# Mutating a minibinder against an HTH rpiR-type domain-containing protein

The target is an HTH rpiR-type domain-containing protein from unclassified Oscillibacter.

Target sequence: MERLTPAHRRYLAAIYDLSHAMRDVSTAELAKALHVTKPSVTRMSAVLMDKGFLVRKRYGKIYLTDTGFLAARDFKRKALQLQSLLPRLGLDLTEGESFELSCLLAASLPERALETREA

Starting binder sequence: QRLSPSEQRAAFLLAREIVLPHVNSAREEYEEALERKEESGGDDEDAVEEVAEAEAEWLLIRNLFYRVFGRQ

The predicted pose of the binder on its target:
Amino acid sequence: MERLTPAHRRYLAAIYDLSHAMRDVSTAELAKALHVTKPSVTRMSAVLMDKGFLVRKRYGKIYLTDTGFLAARDFKRKALQLQSLLPRLGLDLTEGESFELSCLLAASLPERALETREA
Amino acid sequence: QRLSPSEQRAAFLLAREIVLPHVNSAREEYEEALERKEESGGDDEDAVEEVAEAEAEWLLIRNLFYRVFGRQ
């Protein structure tokens, strides 16, 4: 029941987005997308692989597991939902700040608090 | 649909309460990375990079927190 950090979630979201744009996600492409070094990507990938969210294949290629894909998709859905609510707070945020704040909120809120399928 | 002024304030304070632990956790991770680097003698390339990454993460979250919520 280990909680994902904001950095973990940022990596998963980036891999998820790149997977839609590219056939193969490389360490180099992820480093470029996140503005970090390749060693940083390698180290975080090992952490995420240990947690069961991705696999690393030959030549630095990175793939989400089914668990990682669902986690990234669900996380992004929650973050975007929260982002749509932020204008109610009256905050003067850039789009990037708004998304980042929403990611932090999505990472902390209990699953029960964000559930939307009760009808 | 717009929240009432009191609901907006409650949501703002709740959001602040939710986000503040992330600032504290990122700071703690940075401090722990510094300890690991010092224990390694200070020149282990993996430890140096870990410290730089943890610092960047902490400052990113801290600066966002201050911009959104201030120090009140």

Every structure and binding outcome described here is predicted by computation rather than measured.

Step 1. The Leu3→Met, Val19→Ala, Glu49→His and Glu57→Asp variant of the binder is predicted to lose a great deal of affinity. It cannot be placed reliably on the target. In the parent sequence, Val19 rests against target Leu104 and Leu105, Glu49 hydrogen-bonds to target Ser40, and Glu57 forms a salt bridge with target Arg10. Shorter side chains at 19 and 57 may fall short of their partners, but no mutation is isolated.

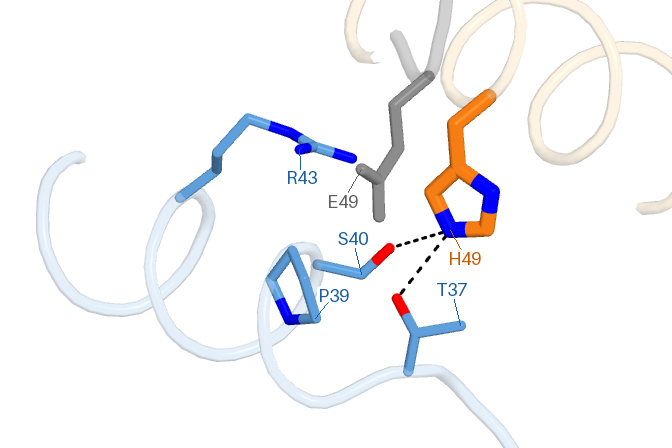
Glu49→His near target Pro39, Ser40 and Arg43, with the old side chain gray, the new one orange and target residues blue. The close-ups each come from a single predicted structure, whose polar contacts are dashed; some don't hold up in repeat predictions, and the text doesn't count them.

Step 2. Introducing Leu3→Phe, Ile18→Met, Glu53→Met and Phe69→Leu is expected to lower binding. Again the binder's position is uncertain. In the parent, Ile18 and Phe69 contact target Leu105 and Leu101, respectively, while Glu53 hydrogen-bonds to target Ser40 and pairs with target Arg43. Methionine cannot form that salt bridge, which is one possible cause.

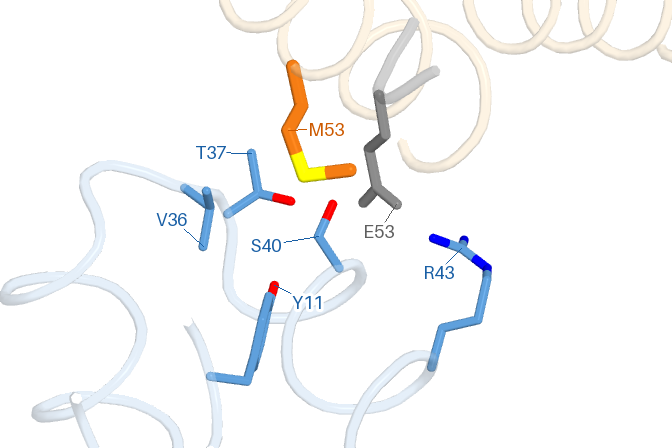
Glu53→Met near target Thr37, Ser40 and Arg43.

Step 3. With Leu14→Phe, predicted binding is essentially unaffected. Leu14, in the binder's first helix, has no consistent partner, whereas the larger ring reaches target Leu109. An added contact need not bring a gain, and the parent stays as it is.

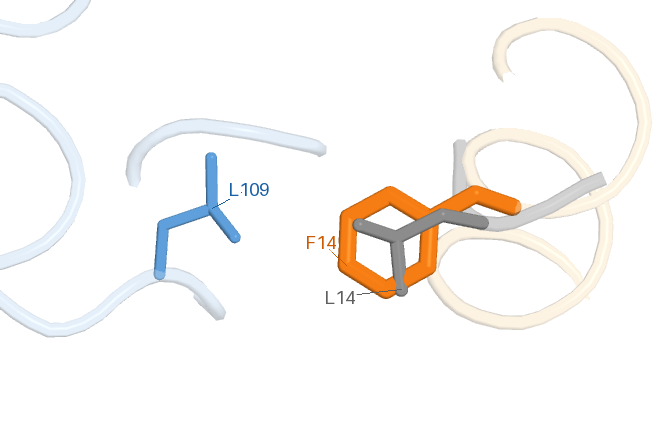
Leu14→Phe beside target Leu109.

Step 4. The Glu53→Arg variant loses affinity in the prediction. No dependable binding arrangement emerges. The mutation puts a positive charge in the second helix where an acid paired with target Arg43, so a salt bridge has probably given way to repulsion.

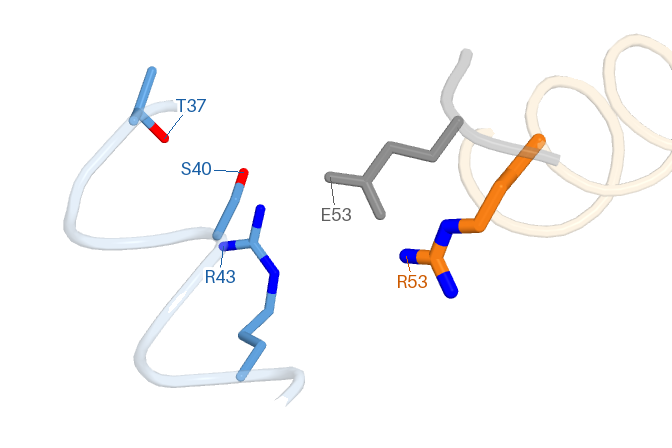
Glu53→Arg near target Thr37, Ser40 and Arg43.

Step 5. Introducing Glu50→Tyr is expected to leave binding about where it was. Glu50 lies against target Arg43, and tyrosine keeps no lasting contact, which suggests that this interaction contributes little. The mutation is not kept.

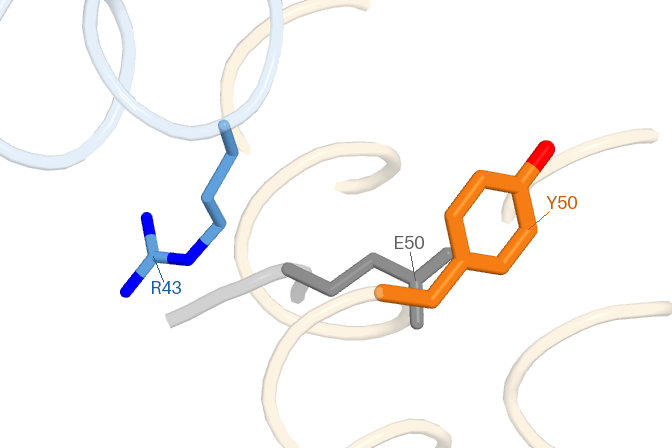
Glu50→Tyr beside target Arg43.

Step 6. With Gln1→His, Ser4→Pro, Glu35→Arg and Glu53→Asp, modelled binding improves. Asp53, though shorter, preserves the hydrogen bond to target Ser40 and the salt bridge with target Arg43. His1 gives up a backbone hydrogen bond to target Arg88, binder Arg2 now meets target Gly90, and positions 4 and 35 remain free of the target. The source of the gain is unclear, and all four mutations enter the parent sequence.

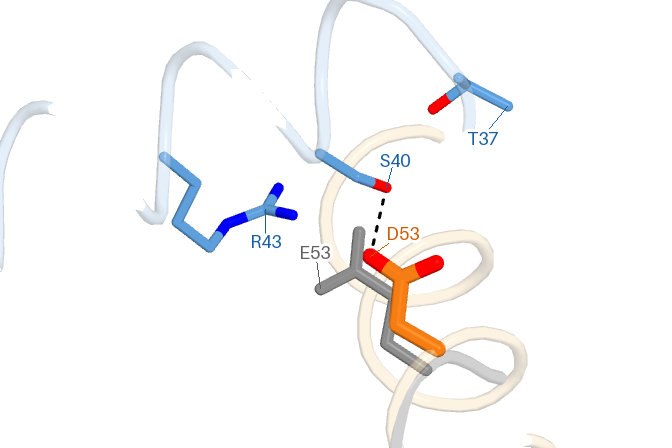
Glu53→Asp near target Thr37, Ser40 and Arg43.

Step 7. The Gln8→Met, Phe12→Gln, Glu49→Gln and Leu64→Asp variant is predicted to lose much of its affinity. Its placement becomes unreliable. In the parent, Phe12 contacts target Leu91, and Leu64 sits against target Glu97, Glu100 and Leu101. Both lose their hydrophobic side chains, and Asp64 would face like charges, so either mutation could contribute.

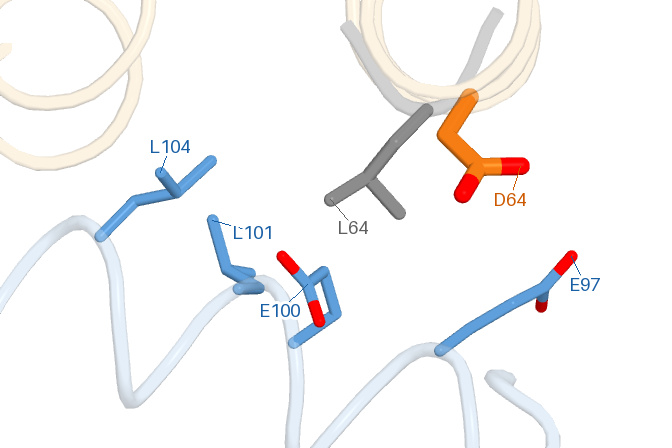
Leu64→Asp, overlaid on the parent's pose, with target Glu97, Glu100, Leu101 and Leu104.

Step 8. Introducing Arg2→Leu, Leu14→Phe, Ser25→Ala and Asp46→Tyr is predicted to raise binding. Position 2 trades target Gly90 for target Arg88, Phe14 reaches target Leu109, and Tyr46 lies against target Arg43, which aspartate only grazed. Ala25 has no partner. Leucine and tyrosine can both cover an arginine's long side chain, and since Phe14 was neutral alone, they are plausible contributors. All four mutations are carried forward.

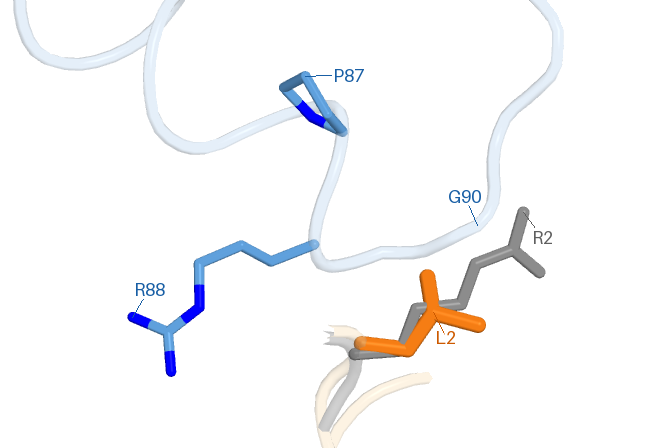
Arg2→Leu near target Pro87, Arg88 and Gly90.

Step 9. With Leu3→Gln, computed binding suffers. Both residues, in the binder's N-terminal loop, lie against target Arg88 and share a backbone-to-backbone hydrogen bond with it. The contacts therefore do not explain the loss, although a nonpolar side chain may suit this spot better.

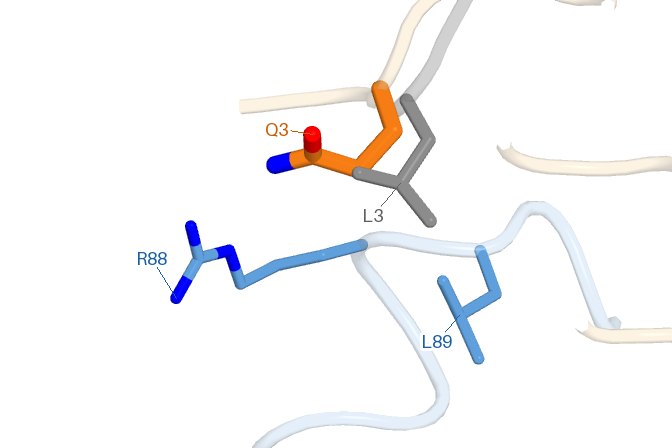
Leu3→Gln beside target Arg88 and Leu89.

Step 10. The Leu64→Ala variant is predicted to lose affinity sharply. The binder no longer has a well-defined position. A methyl group is unlikely to replace leucine's packing against target Leu101 and the nonpolar stems of Glu97 and Glu100, so this lone mutation points to position 64 as an anchor.

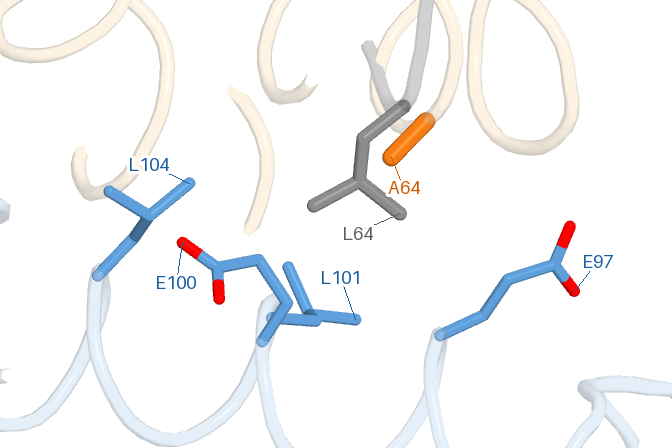
Leu64→Ala, overlaid on the parent's pose, with target Glu97, Glu100, Leu101 and Leu104.

Step 11. Introducing Glu49→Gly is expected to raise binding. In the current parent Glu49 forms a salt bridge with target Arg43, whereas glycine hardly reaches it. The contacts offer no explanation for the gain, but that bridge is evidently dispensable with Asp53 pairing with the same arginine. Gly49 joins the parent sequence.

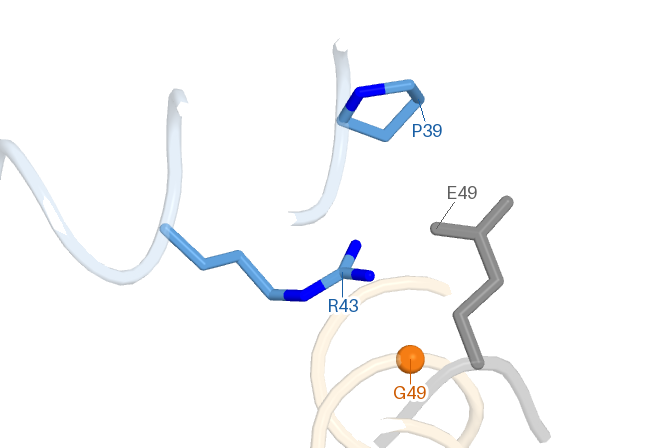
Glu49→Gly near target Pro39 and Arg43.

Step 12. With Ala15→Met, predicted binding improves. Alanine only brushes target Leu105, while methionine extends from the first helix to both Leu105 and Leu89. Its flexible, nonpolar chain probably fills space between these leucines, outweighing the loss of binder Phe12's contact with target Leu91. Met15 is kept.

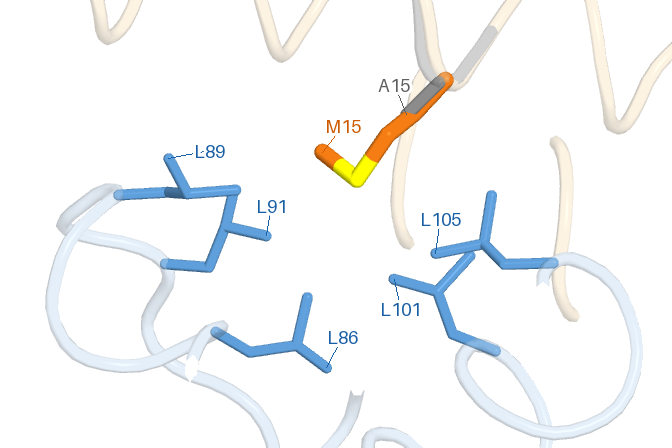
Ala15→Met among target Leu86, Leu89, Leu91, Leu101 and Leu105.

Step 13. The Glu7→Gly, Tyr46→Gln, Leu60→Tyr and Leu64→Val variant loses affinity in the model. Gln46 scarcely contacts target Arg43, and the smaller Val64 gives up target Glu97 and Leu101, keeping Glu100 and gaining Leu104. Tyr60 meets target Arg10 and Glu100, while position 7 has no partner. Thinner packing at 46 and 64 may contribute, but the effects cannot be separated.

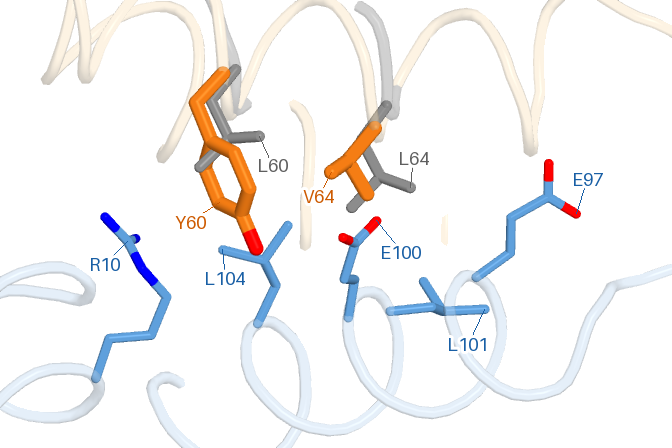
Leu64→Val and Leu60→Tyr near target Arg10, Glu97, Glu100, Leu101 and Leu104.

Step 14. Introducing Ser6→Glu, Glu39→Ala, Ser40→Ala and Leu60→Tyr into the binder is predicted to lower binding. The first three positions make no regular contact before or after. Leu60 skims target Arg10, whereas Tyr60 leans on target Glu100. As the only one at the interface, this mutation is the natural suspect.

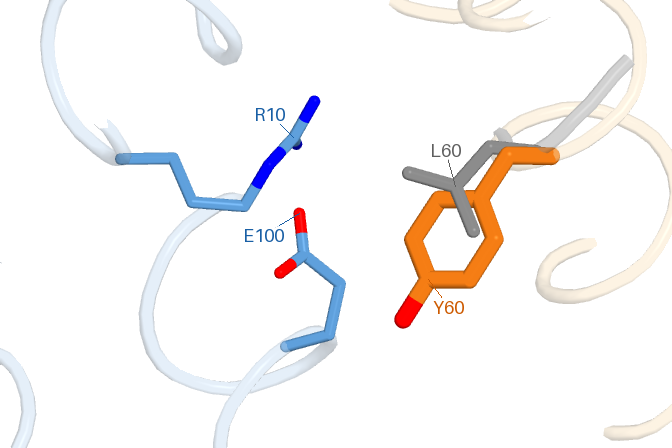
Leu60→Tyr near target Arg10 and Glu100.

Step 15. With Glu50→Ala, Glu55→Arg, Leu60→Arg and Leu64→Phe, modelled binding is about the same. Phe64 keeps leucine's partners and adds target Leu104, which binder Ile61 loses, and binder Phe12 regains target Leu91. Arg60 forms a salt bridge with target Glu100 but approaches the like charge of target Arg10. Positions 50 and 55 make little or no contact. Gains and costs may cancel, and the parent is retained.

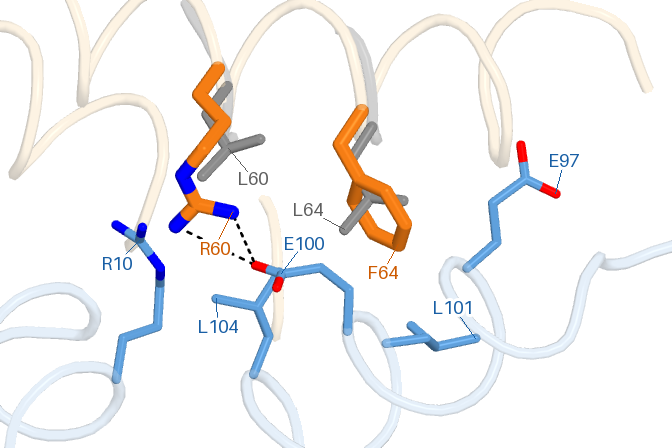
Leu64→Phe and Leu60→Arg near target Arg10, Glu97, Glu100, Leu101 and Leu104.

Step 16. The Leu60→Tyr variant is predicted to lose affinity. Tyrosine again meets target Glu100, and binder Ile61 parts from target Leu104, though that also happened in step 15 without a net cost. The rigid ring may fit less well here than leucine or flexible arginine, and could account for some of the losses in steps 13 and 14.

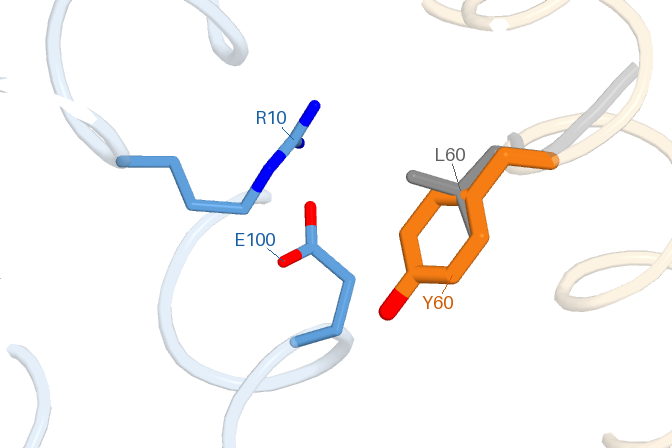
Leu60→Tyr with target Arg10 and Glu100.

Step 17. Introducing Gln8→Asn, Phe12→Met, Val19→Pro and Tyr46→Phe is expected to lower binding greatly. Asn8 hydrogen-bonds to the backbone of target Leu89, Met12 contacts target Leu89 and Leu91, and Phe46 stays on target Arg43. However, Pro19 only grazes target Leu104, binder His22 loses its hydrogen bond to that residue's backbone, and binder Ala11 leaves target Leu89. Proline cannot donate a backbone hydrogen bond and may distort the first helix, although it is not tested alone.

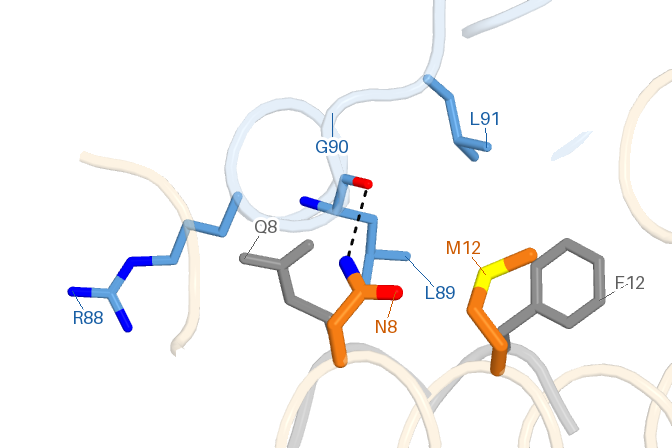
Gln8→Asn and Phe12→Met near target Arg88, Leu89, Gly90 and Leu91.

Step 18. With Leu3→Phe, Phe14→Leu, Ile18→Met and His22→Tyr, predicted binding is essentially unchanged. Phe3 and Met18 keep their predecessors' partners, while Leu14 lets go of target Leu109. Tyr22 still packs against target Pro6 and Leu104, but replaces histidine's hydrogen bonds to Leu104 and Ser108 with one to the Ser108 backbone. These similar side chains appear tolerated together, and none is adopted.

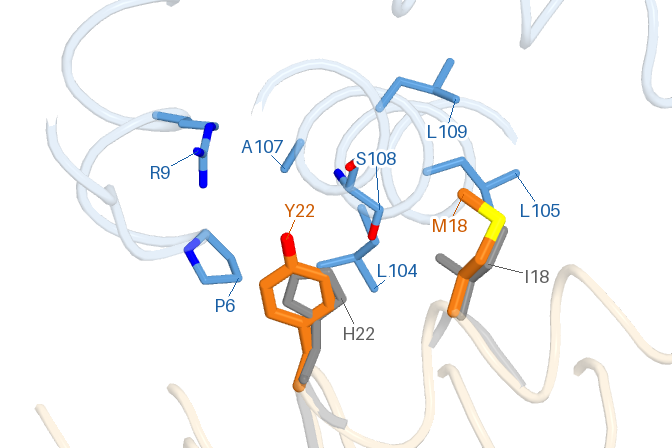
His22→Tyr and Ile18→Met near target Pro6, Leu104, Leu105, Ser108 and Leu109.

The best design is the one from step 12, which also carries the mutations from steps 6, 8 and 11. It has a confidently modelled interface and is predicted to bind far better than the starting binder.

Final binder sequence: HLLPPSEQRAAFLFMREIVLPHVNAAREEYEEALRRKEESGGDDEYAVGEVADAEAEWLLIRNLFYRVFGRQ

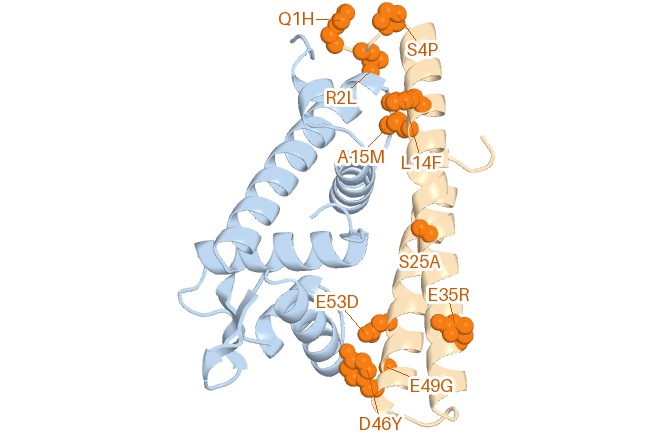
The final complex, with the target pale blue, the binder pale orange and side chains that differ from the start as orange spheres.

The predictions favor a binder that covers the target's leucines with nonpolar side chains. Binder Ala11, Met15, Ile18 and Val19 meet target Leu89, Leu104, Leu105 and Leu109, with methionine preferred to alanine at 15. On the second helix, Ile61 and Phe69 contact target Leu104 and Leu101, and position 64 needs a large hydrophobic residue, leucine or perhaps phenylalanine. The N-terminal loop favors a nonpolar residue at 3, and possibly at 2, against target Arg88.

Among the polar contacts, the predictions favor an acid at binder position 53 for target Ser40 and Arg43, with Tyr46 alongside and glycine rather than glutamate at 49. The best design also retains Glu57 opposite target Arg10, Arg67 opposite target Glu97 and His22 hydrogen-bonded to target Leu104 and Ser108, though none is tested alone. The clearest things to avoid are alanine at 64, arginine at 53, tyrosine at 60 and glutamine at 3. Aspartate at 64 and proline at 19 also look unfavorable, on evidence from combined mutations only.